Biochemist: The target is an OmpR/PhoB-type domain-containing protein from Oxalobacteraceae: MINLLFLRGTTVSDEDLLRAFHNAGYEVTEVKSAANCSQYVLDGDADMQQDPRLHQVHALLSSLVGAHWRLSMRSHTLTGPNSRSVHLTSLEFSFLKLLATIESGEALSRKAIVQAFGEDYLSYDQNRLDTMVKRLRRKVQQDAGLALPLHTVRVKGFAFDDVLVIEQ

The starting design is a 72-residue minibinder: MKKRRIIAYIIDLDTLRYAIVTILLEEDGRLRVRQEGDLDVDVVATYKDGILRVIYDPPSGNSLIVVEVEDL

Co-folded model of the target and the binder:
């Protein structure tokens, strides 16, 4: 029987999906955070706790789940894969939230970004957007010690090259 | 309807090979599936009558799956 840890990240009910996992025959356990997923491995049954491979599984799981960039809706922070966090301005948050709603590497248009800011695209000074992005890259490098995986896609806009997960 | 993203991290506990499976449910009900990693997992995903169903079938029953779901 395959163990499936279901990470509940929002207030939205996922009861249909959870029922489908149960009906498929998984041993489903609900967990509240990414940290609880890694702790689940450490808190396993007594036979698992004596397995010399437990540390390898824990390290791999922590690396996989923690490898993502995470955007907190509650605190307006961006957390990198090194667990360091950066506080965001309202515009930086809106920009990153929009990037989190599309596939990694997919270009988000400048028009969509300006509209998300509540501004008119035709009259908006694009230098303001470019300055915000430059400052955001610098802040992430200074405060988290990481390069923000954001690049300009010529003609199209901006793309976030890693997975960006929205969390509460 | 809301876009949804389902990310599964699947580890084969015998080999420590892994897969990351991303399923995107579009606003019009279409599903897009992407898989990364060195573990090849068979994935069946359907969206019918407003209900999303997903089955992850790794090559070994000695596997661990972690799933996170986002409403986008």
């Amino acid at each position: 029987m395959i163990n499936l840890l279901f990470l509940r990240g929002t207030t939205v009910s996922d009861e249909d999906l959870l029922r489908a996992f149960h009906n498929a025959g998984y041993e489903v356990t609900e967990v509240k955070s990414a940290a609880n997923c890694s702790q689940y491995v450490l808190d396993g049954d007594a036979d698992m706790q004596q397995d010399p491979r437990l540390h390898q599984v824990h390290a791999l799981l922590s690396s996989l789940v923690g490898a993502h960039w995470r955007l907190s809706m509650r605190s307006h922070t961006l957390t990198g894969p090194n667990s360091r966090s950066v506080h965001l301005t309202s515009l930086e948050f809106s920009f990153l939230k929009l990037l989190a709603t599309i596939e990694s590497g997919e270009a988000l248009s400048r028009k969509a970004i300006v509209q998300a800011f509540g501004e008119d695209y035709l009259s908006y000074d694009q230098n303001r957007l470019d300055t915000m992005v430059k400052r955001l890259r610098r802040k992430v490098q200074q405060d988290a010690g990481l390069a923000l995986p954001l690049h300009t896609v010529r003609v199209k806009g901006f793309a976030f090259d890693d997975v960006l997960v929205i969390e509460q | 309807m809301k876009k949804r993203r389902i990310i599964a991290y699947i580890i084969d506990l015998d080999t420590l090979r892994y897969a990351i499976v991303t399923i995107l449910l579009e606003e019009d009900g279409r599903l897009r599936v992407r898989q990364e990693g060195d573990l090849d997992v068979d994935v069946v995903a359907t969206y019918k009558d407003g209900i999303l169903r997903v089955i992850y079938d790794p090559p070994s029953g000695n596997s661990l799956i972690v799933v996170e779901v986002e409403d986008l």

How does it sit?

Structural biologist: Its sixth strand pairs with the target's N-terminal strand, with binder I65 and V67 making backbone hydrogen bonds to target N3, L5 and L7. Binder Y9, I11 and Y18 cover the target helix carrying L60 and L64. This design is our initial template. Every structure and binding effect here is computed, not measured.

Biochemist: True or false: the L72Y variant binds less tightly than the template.

Structural biologist: False; predicted binding is roughly equal. Either side chain at the binder's tip rests against target T101, so the ring seems to add little. The template stays.

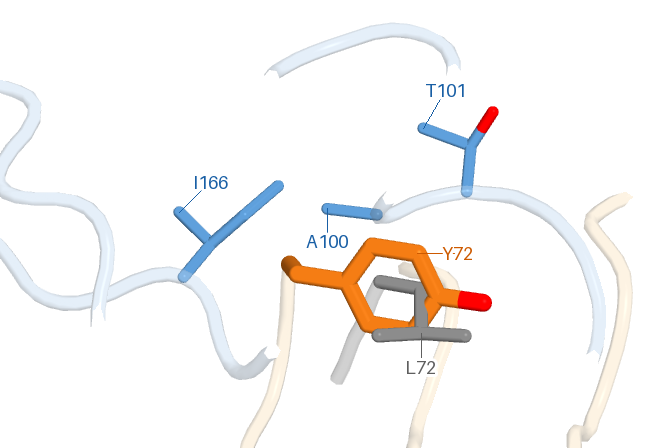
L72Y near target A100, T101 and I166, with the old side chain gray, the new one orange and target residues blue. Dashes in these pictures mark polar contacts in a single prediction; only those that persist from model to model count as bonds in the text.

Biochemist: Would swapping in G61A improve our hit?

Structural biologist: No, it's predicted to be a lateral change, so we keep glycine. This loop position only grazes target M1 and I2, with or without a methyl group.

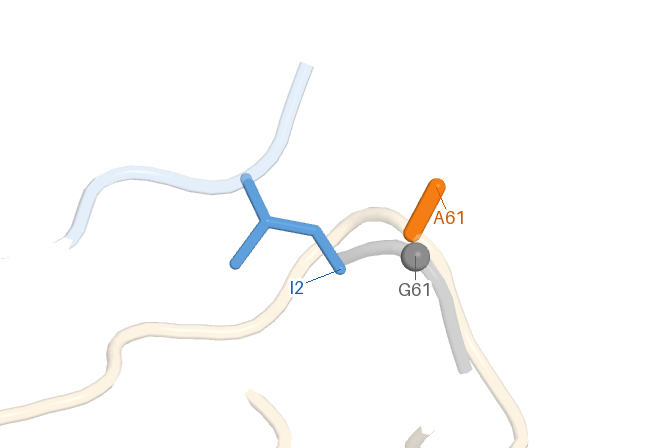
G61A beside target I2.

Biochemist: Is complex formation favoured or disfavoured by L13K?

Structural biologist: Favoured, in the prediction. Lysine keeps this loop's contact with target V57 and backbone hydrogen bond to target R53, while adding a salt bridge to target D45 and packing against M48. Its long, charge-tipped chain seems to suit this mixed greasy and acidic patch. This becomes the template.

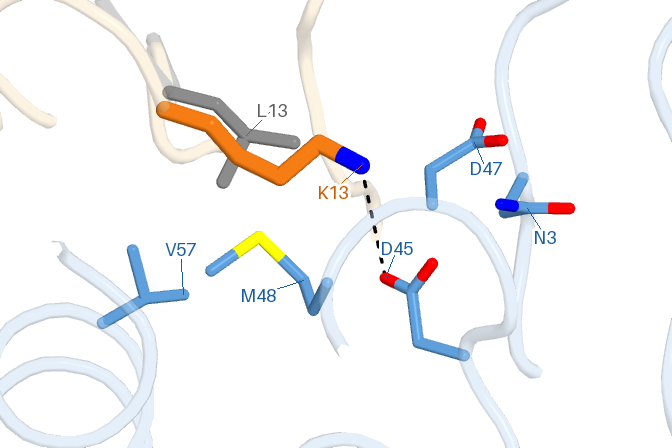
L13K with target N3, D45, D47, M48 and V57.

Biochemist: Would Y18W+L52A+S63T make the binder better?

Structural biologist: Probably not; it looks far worse. On the second strand, tyrosine spans target L60 and L64, whereas tryptophan reaches only L60. The binder shifts, and its Y9 loses target H68. Positions 52 and 63 hardly meet the target either way, but no single change can be blamed.

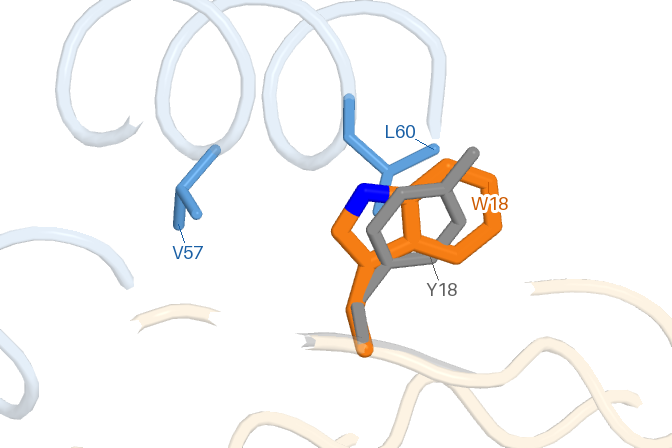
Y18W near target V57 and L60, with the old binder overlaid on the new pose.

Biochemist: Does R53E leave the target bound more firmly?

Structural biologist: No, far less firmly, as modelled. On the fifth strand, glutamate sits closer against target A20 than arginine does, yet the binder moves, losing hydrogen bonds to target L164 and H68. The local contacts don't explain why.

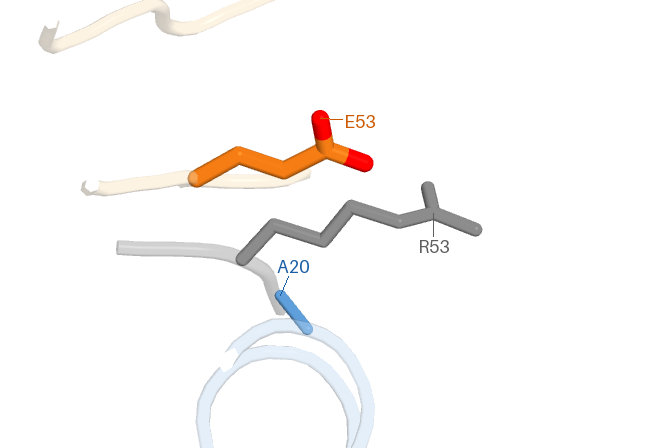
R53E beside target A20.

Biochemist: True or false: R4K+R5F+S63M binds less tightly than the template.

Structural biologist: True; predicted binding is much weaker, with no reliable placement. In the template's first strand, R4 pairs with target D14 and R5 hydrogen-bonds to the backbone of target L164. A phenylalanine side chain cannot make that bond, though the other changes may matter too.

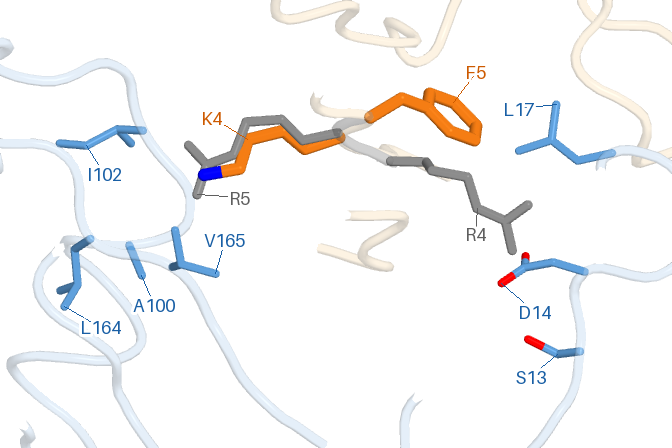
R4K and R5F overlaid on the template's pose, near target S13, D14, L17, A100, I102, L164 and V165.

Biochemist: Would swapping in E68P improve our hit?

Structural biologist: No, it's a large predicted setback, leaving the pose uncertain. Glutamate lies against target L7 and forms a salt bridge with target R70. Proline lacks both the charge and a backbone NH, and probably distorts the pairing strand.

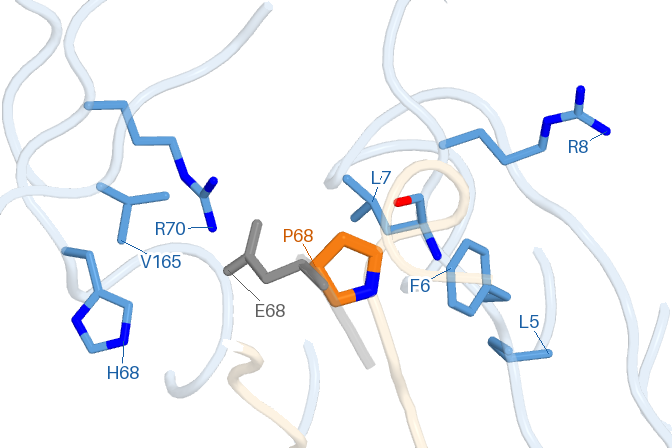
E68P overlaid on the template's pose, near target L5, F6, L7, R8, H68, R70 and V165.

Biochemist: Is complex formation favoured or disfavoured by Y18P?

Structural biologist: Strongly disfavoured in the model, which finds no convincing arrangement. Proline removes the ring covering target L60 and L64, and may also disrupt the binder's sheet.

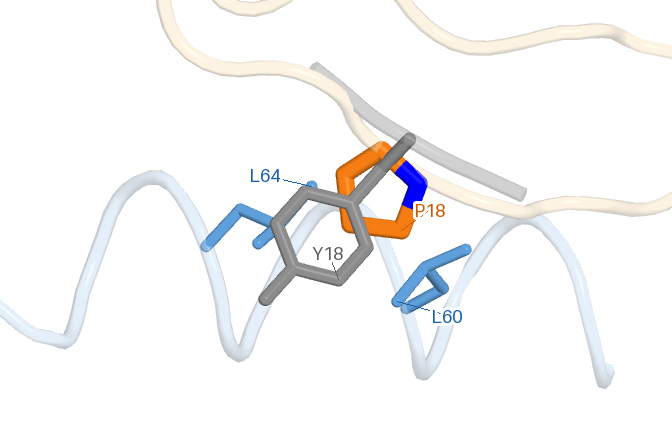
Y18P overlaid on the template's pose, near target L60 and L64.

Biochemist: Would S63D+L64F+E70K make the binder better?

Structural biologist: Probably not; it looks much worse and has no trustworthy pose. In the template, binder L64 nestles against target N3 and L5, while E70 touches target V165 and hydrogen-bonds to the I166 backbone. Added bulk or altered charge could upset the sixth strand, but the effects can't be separated.

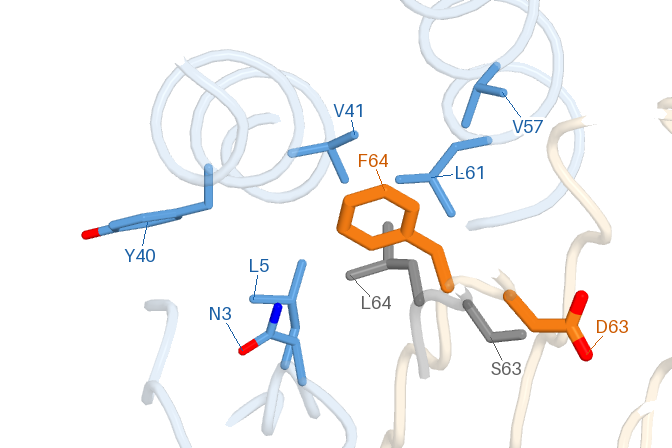
S63D and L64F near target N3, L5, Y40, V41, V57 and L61.

Biochemist: Does I65M leave the target bound more firmly?

Structural biologist: No, far less firmly by prediction, and the docking becomes uncertain. Isoleucine fits against target I2, L4 and Y26 while its backbone pairs with N3 and L5. Its branched shape favours a strand, which flexible methionine may support less well.

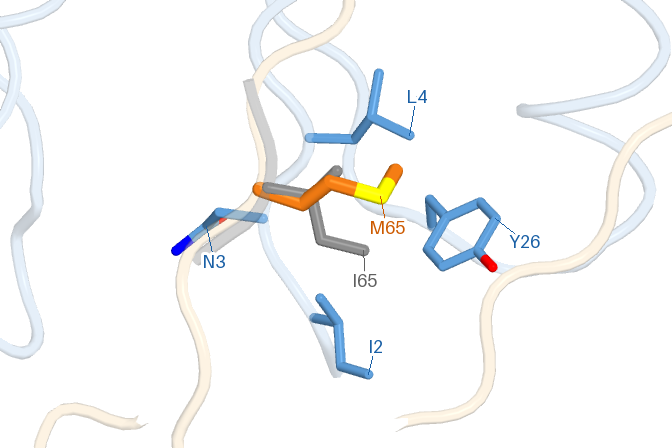
I65M overlaid on the template's pose, near target I2, N3, L4 and Y26.

Biochemist: True or false: Y18M binds less tightly than the template.

Structural biologist: True, according to the prediction. Like tryptophan, methionine keeps target L60 but misses L64, and the binder shifts. Tyrosine's particular shape seems to matter, beyond simple greasiness.

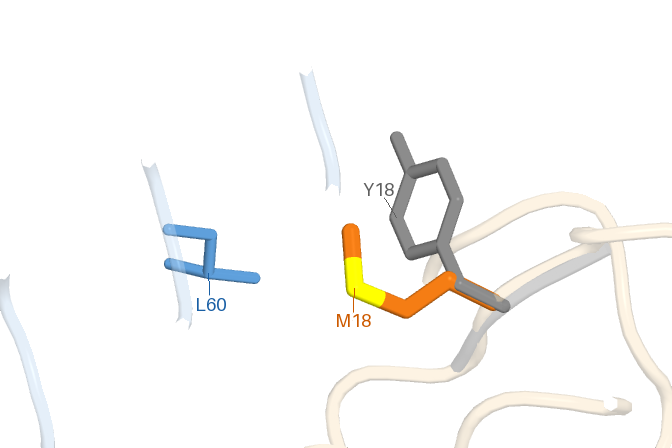
Y18M beside target L60, with the old binder overlaid on the new pose.

Biochemist: Would swapping in Y9F improve our hit?

Structural biologist: No, it's a major setback in the model. This first-strand tyrosine contacts target L64, V65 and H68, and hydrogen-bonds to that histidine. Phenylalanine settles against target V57, L60 and L61 instead as the binder slides. The hydroxyl probably helps fix the pose.

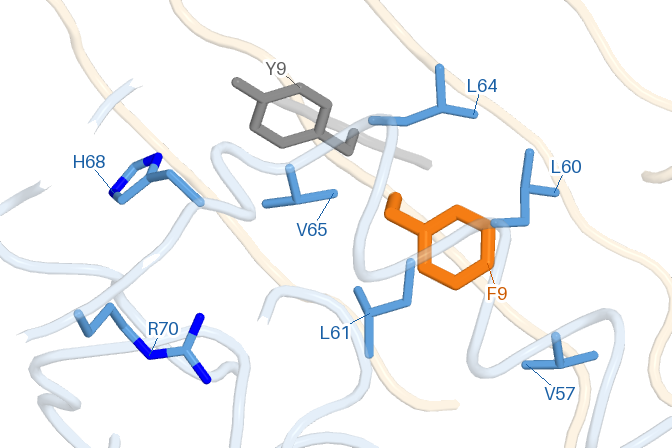
Y9F with target V57, L60, L61, L64, V65, H68 and R70.

Biochemist: Is complex formation favoured or disfavoured by E70Y?

Structural biologist: Favoured, as computed. Tyrosine gives up the hydrogen bond to target I166, but keeps V165 and both packs against and hydrogen-bonds to target H68. A ring with a polar tip seems to suit that pair, even though binder E68 loses its salt bridge. This is the new template.

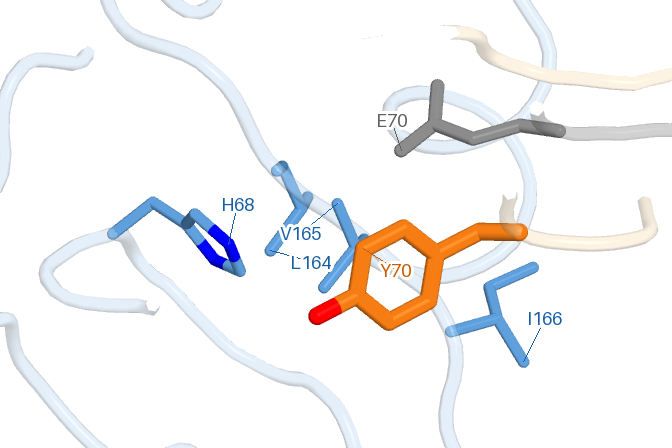
E70Y with target H68, L164, V165 and I166.

Biochemist: Would I11V+G61Y+V66F make the binder better?

Structural biologist: Probably not; it looks far worse. Valine at 11 keeps target L60 but loses L61 and L64. Tyrosine at 61 meets target I2, while phenylalanine at 66 trades target L61 for L7, V31 and A34. Thinner coverage of the leucines or crowding at the paired strand could be responsible.

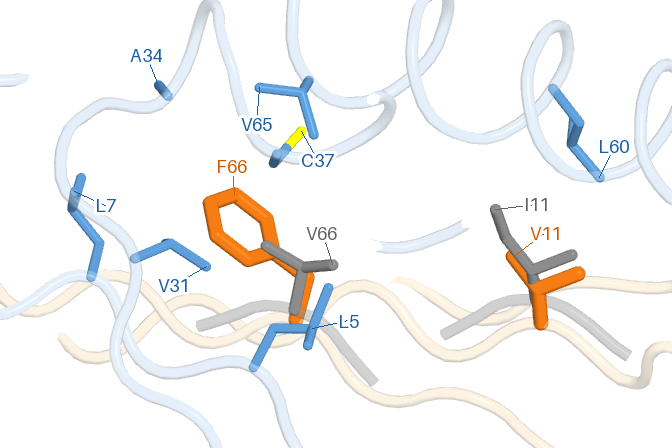
I11V and V66F with target L5, L7, V31, A34, C37, L60 and V65.

Biochemist: Does D14E leave the target bound more firmly?

Structural biologist: No, less firmly, the model suggests. The loop keeps its backbone hydrogen bond to target R53, but the salt bridge to that arginine gives way to simple packing. The extra methylene probably misplaces the charge.

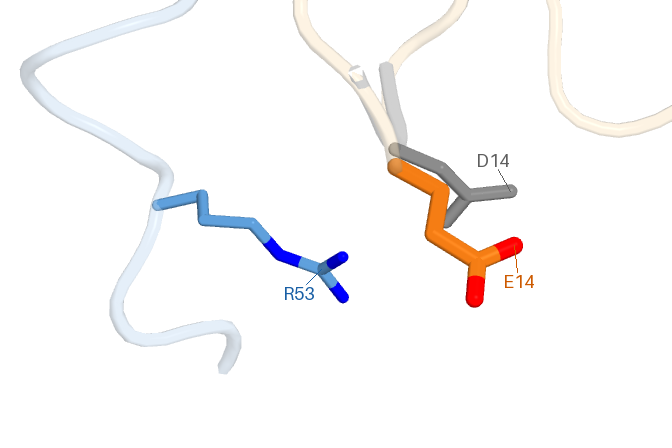
D14E beside target R53.

Biochemist: True or false: R5M+R32F+V33Y binds less tightly than the template.

Structural biologist: True, and by a wide predicted margin. Methionine touches target V165 but loses arginine's hydrogen bonds to the backbone of target A100, I102 and L164. On the third strand, the salt bridge to target E103 disappears, and neither new ring finds a lasting contact. The lost polar links are a plausible joint cause.

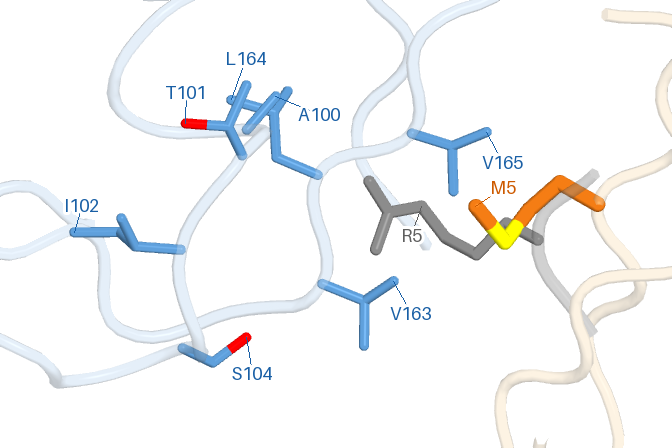
R5M near target A100, T101, I102, S104, V163, L164 and V165.

Biochemist: Would swapping in L16I+L52K+V54Q improve our hit?

Structural biologist: No, it's a predicted setback. Isoleucine at 16 keeps target Q56 but trades V57 for R53. Lysine at 52 leaves target D16 and L17, and glutamine at 54 leaves L17 and F21. Polar side chains may suit that largely greasy helix face poorly, though no change is isolated.

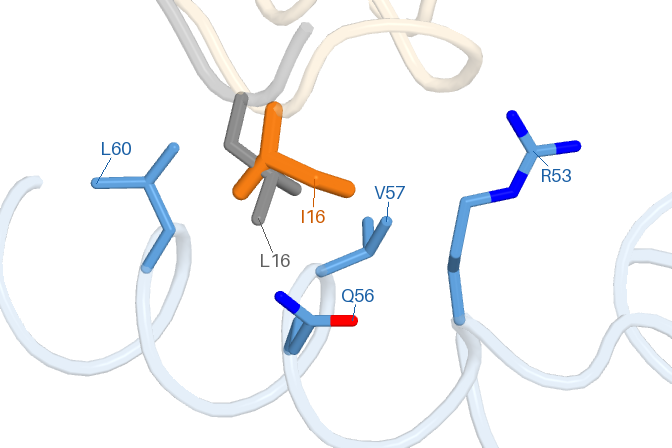
L16I with target R53, Q56, V57 and L60.

Biochemist: Is complex formation favoured or disfavoured by R5K+L52M+V54I?

Structural biologist: Favoured, by prediction, so all three carry forward. Lysine still hydrogen-bonds to the backbone of target A100 and L164, though not I102. Methionine moves from target D16 and L17 to A20 and F21, with a backbone hydrogen bond to A20. Isoleucine keeps target F21 and adds a backbone bond to Y26. The fifth strand seems better seated, but the credit belongs to the set.

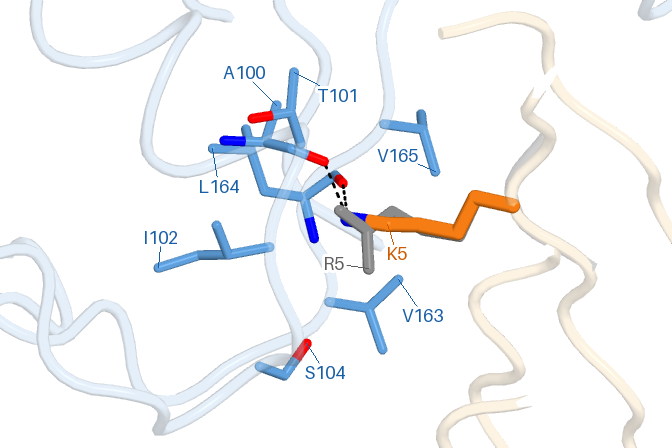
R5K near target A100, T101, I102, S104, V163, L164 and V165.

Biochemist: Which design is best overall?

Structural biologist: That last variant, which differs from the start by R5K+L13K+L52M+V54I+E70Y. Its modelled interface is confident, and it is predicted to bind far better than the starting design.

Its sequence is: MKKRKIIAYIIDKDTLRYAIVTILLEEDGRLRVRQEGDLDVDVVATYKDGIMRIIYDPPSGNSLIVVEVYDL

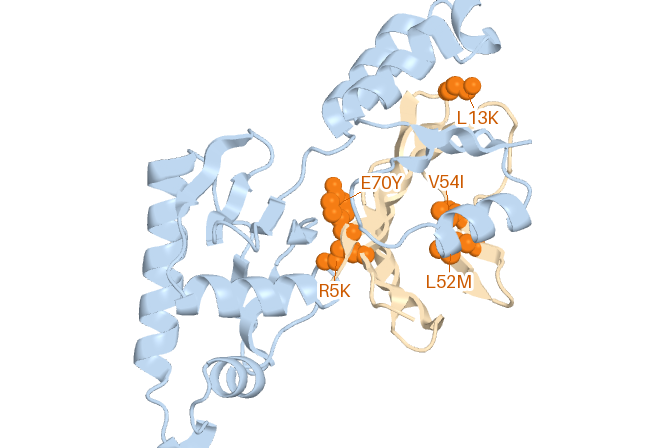
The final complex, with the target pale blue, the binder pale orange and side chains differing from the start as orange spheres.

Biochemist: What does this target want from a binder?

Structural biologist: The predictions favour an intact pairing strand, with branched hydrophobics at binder 65 and 67 against target L4 and F6. They favour tyrosines at 9 and 18, alongside I11, over the target's leucine-rich helix, and another at 70 against target H68 and V165. Hydrophobics at 52 and 54 appear to suit target F21.

Around that core, they favour well-placed charges: lysine at 13 for target D45, aspartate at 14 for target R53, and probably arginine at 32 for target E103 and a basic residue at 5 for the target's backbone carbonyls.

They argue against proline in the contacting strands, methionine at 18 or 65, glutamate at 14 or 53, and removing the hydroxyl at 9. Extra contacts alone are a poor guide, especially when the pose shifts to make them.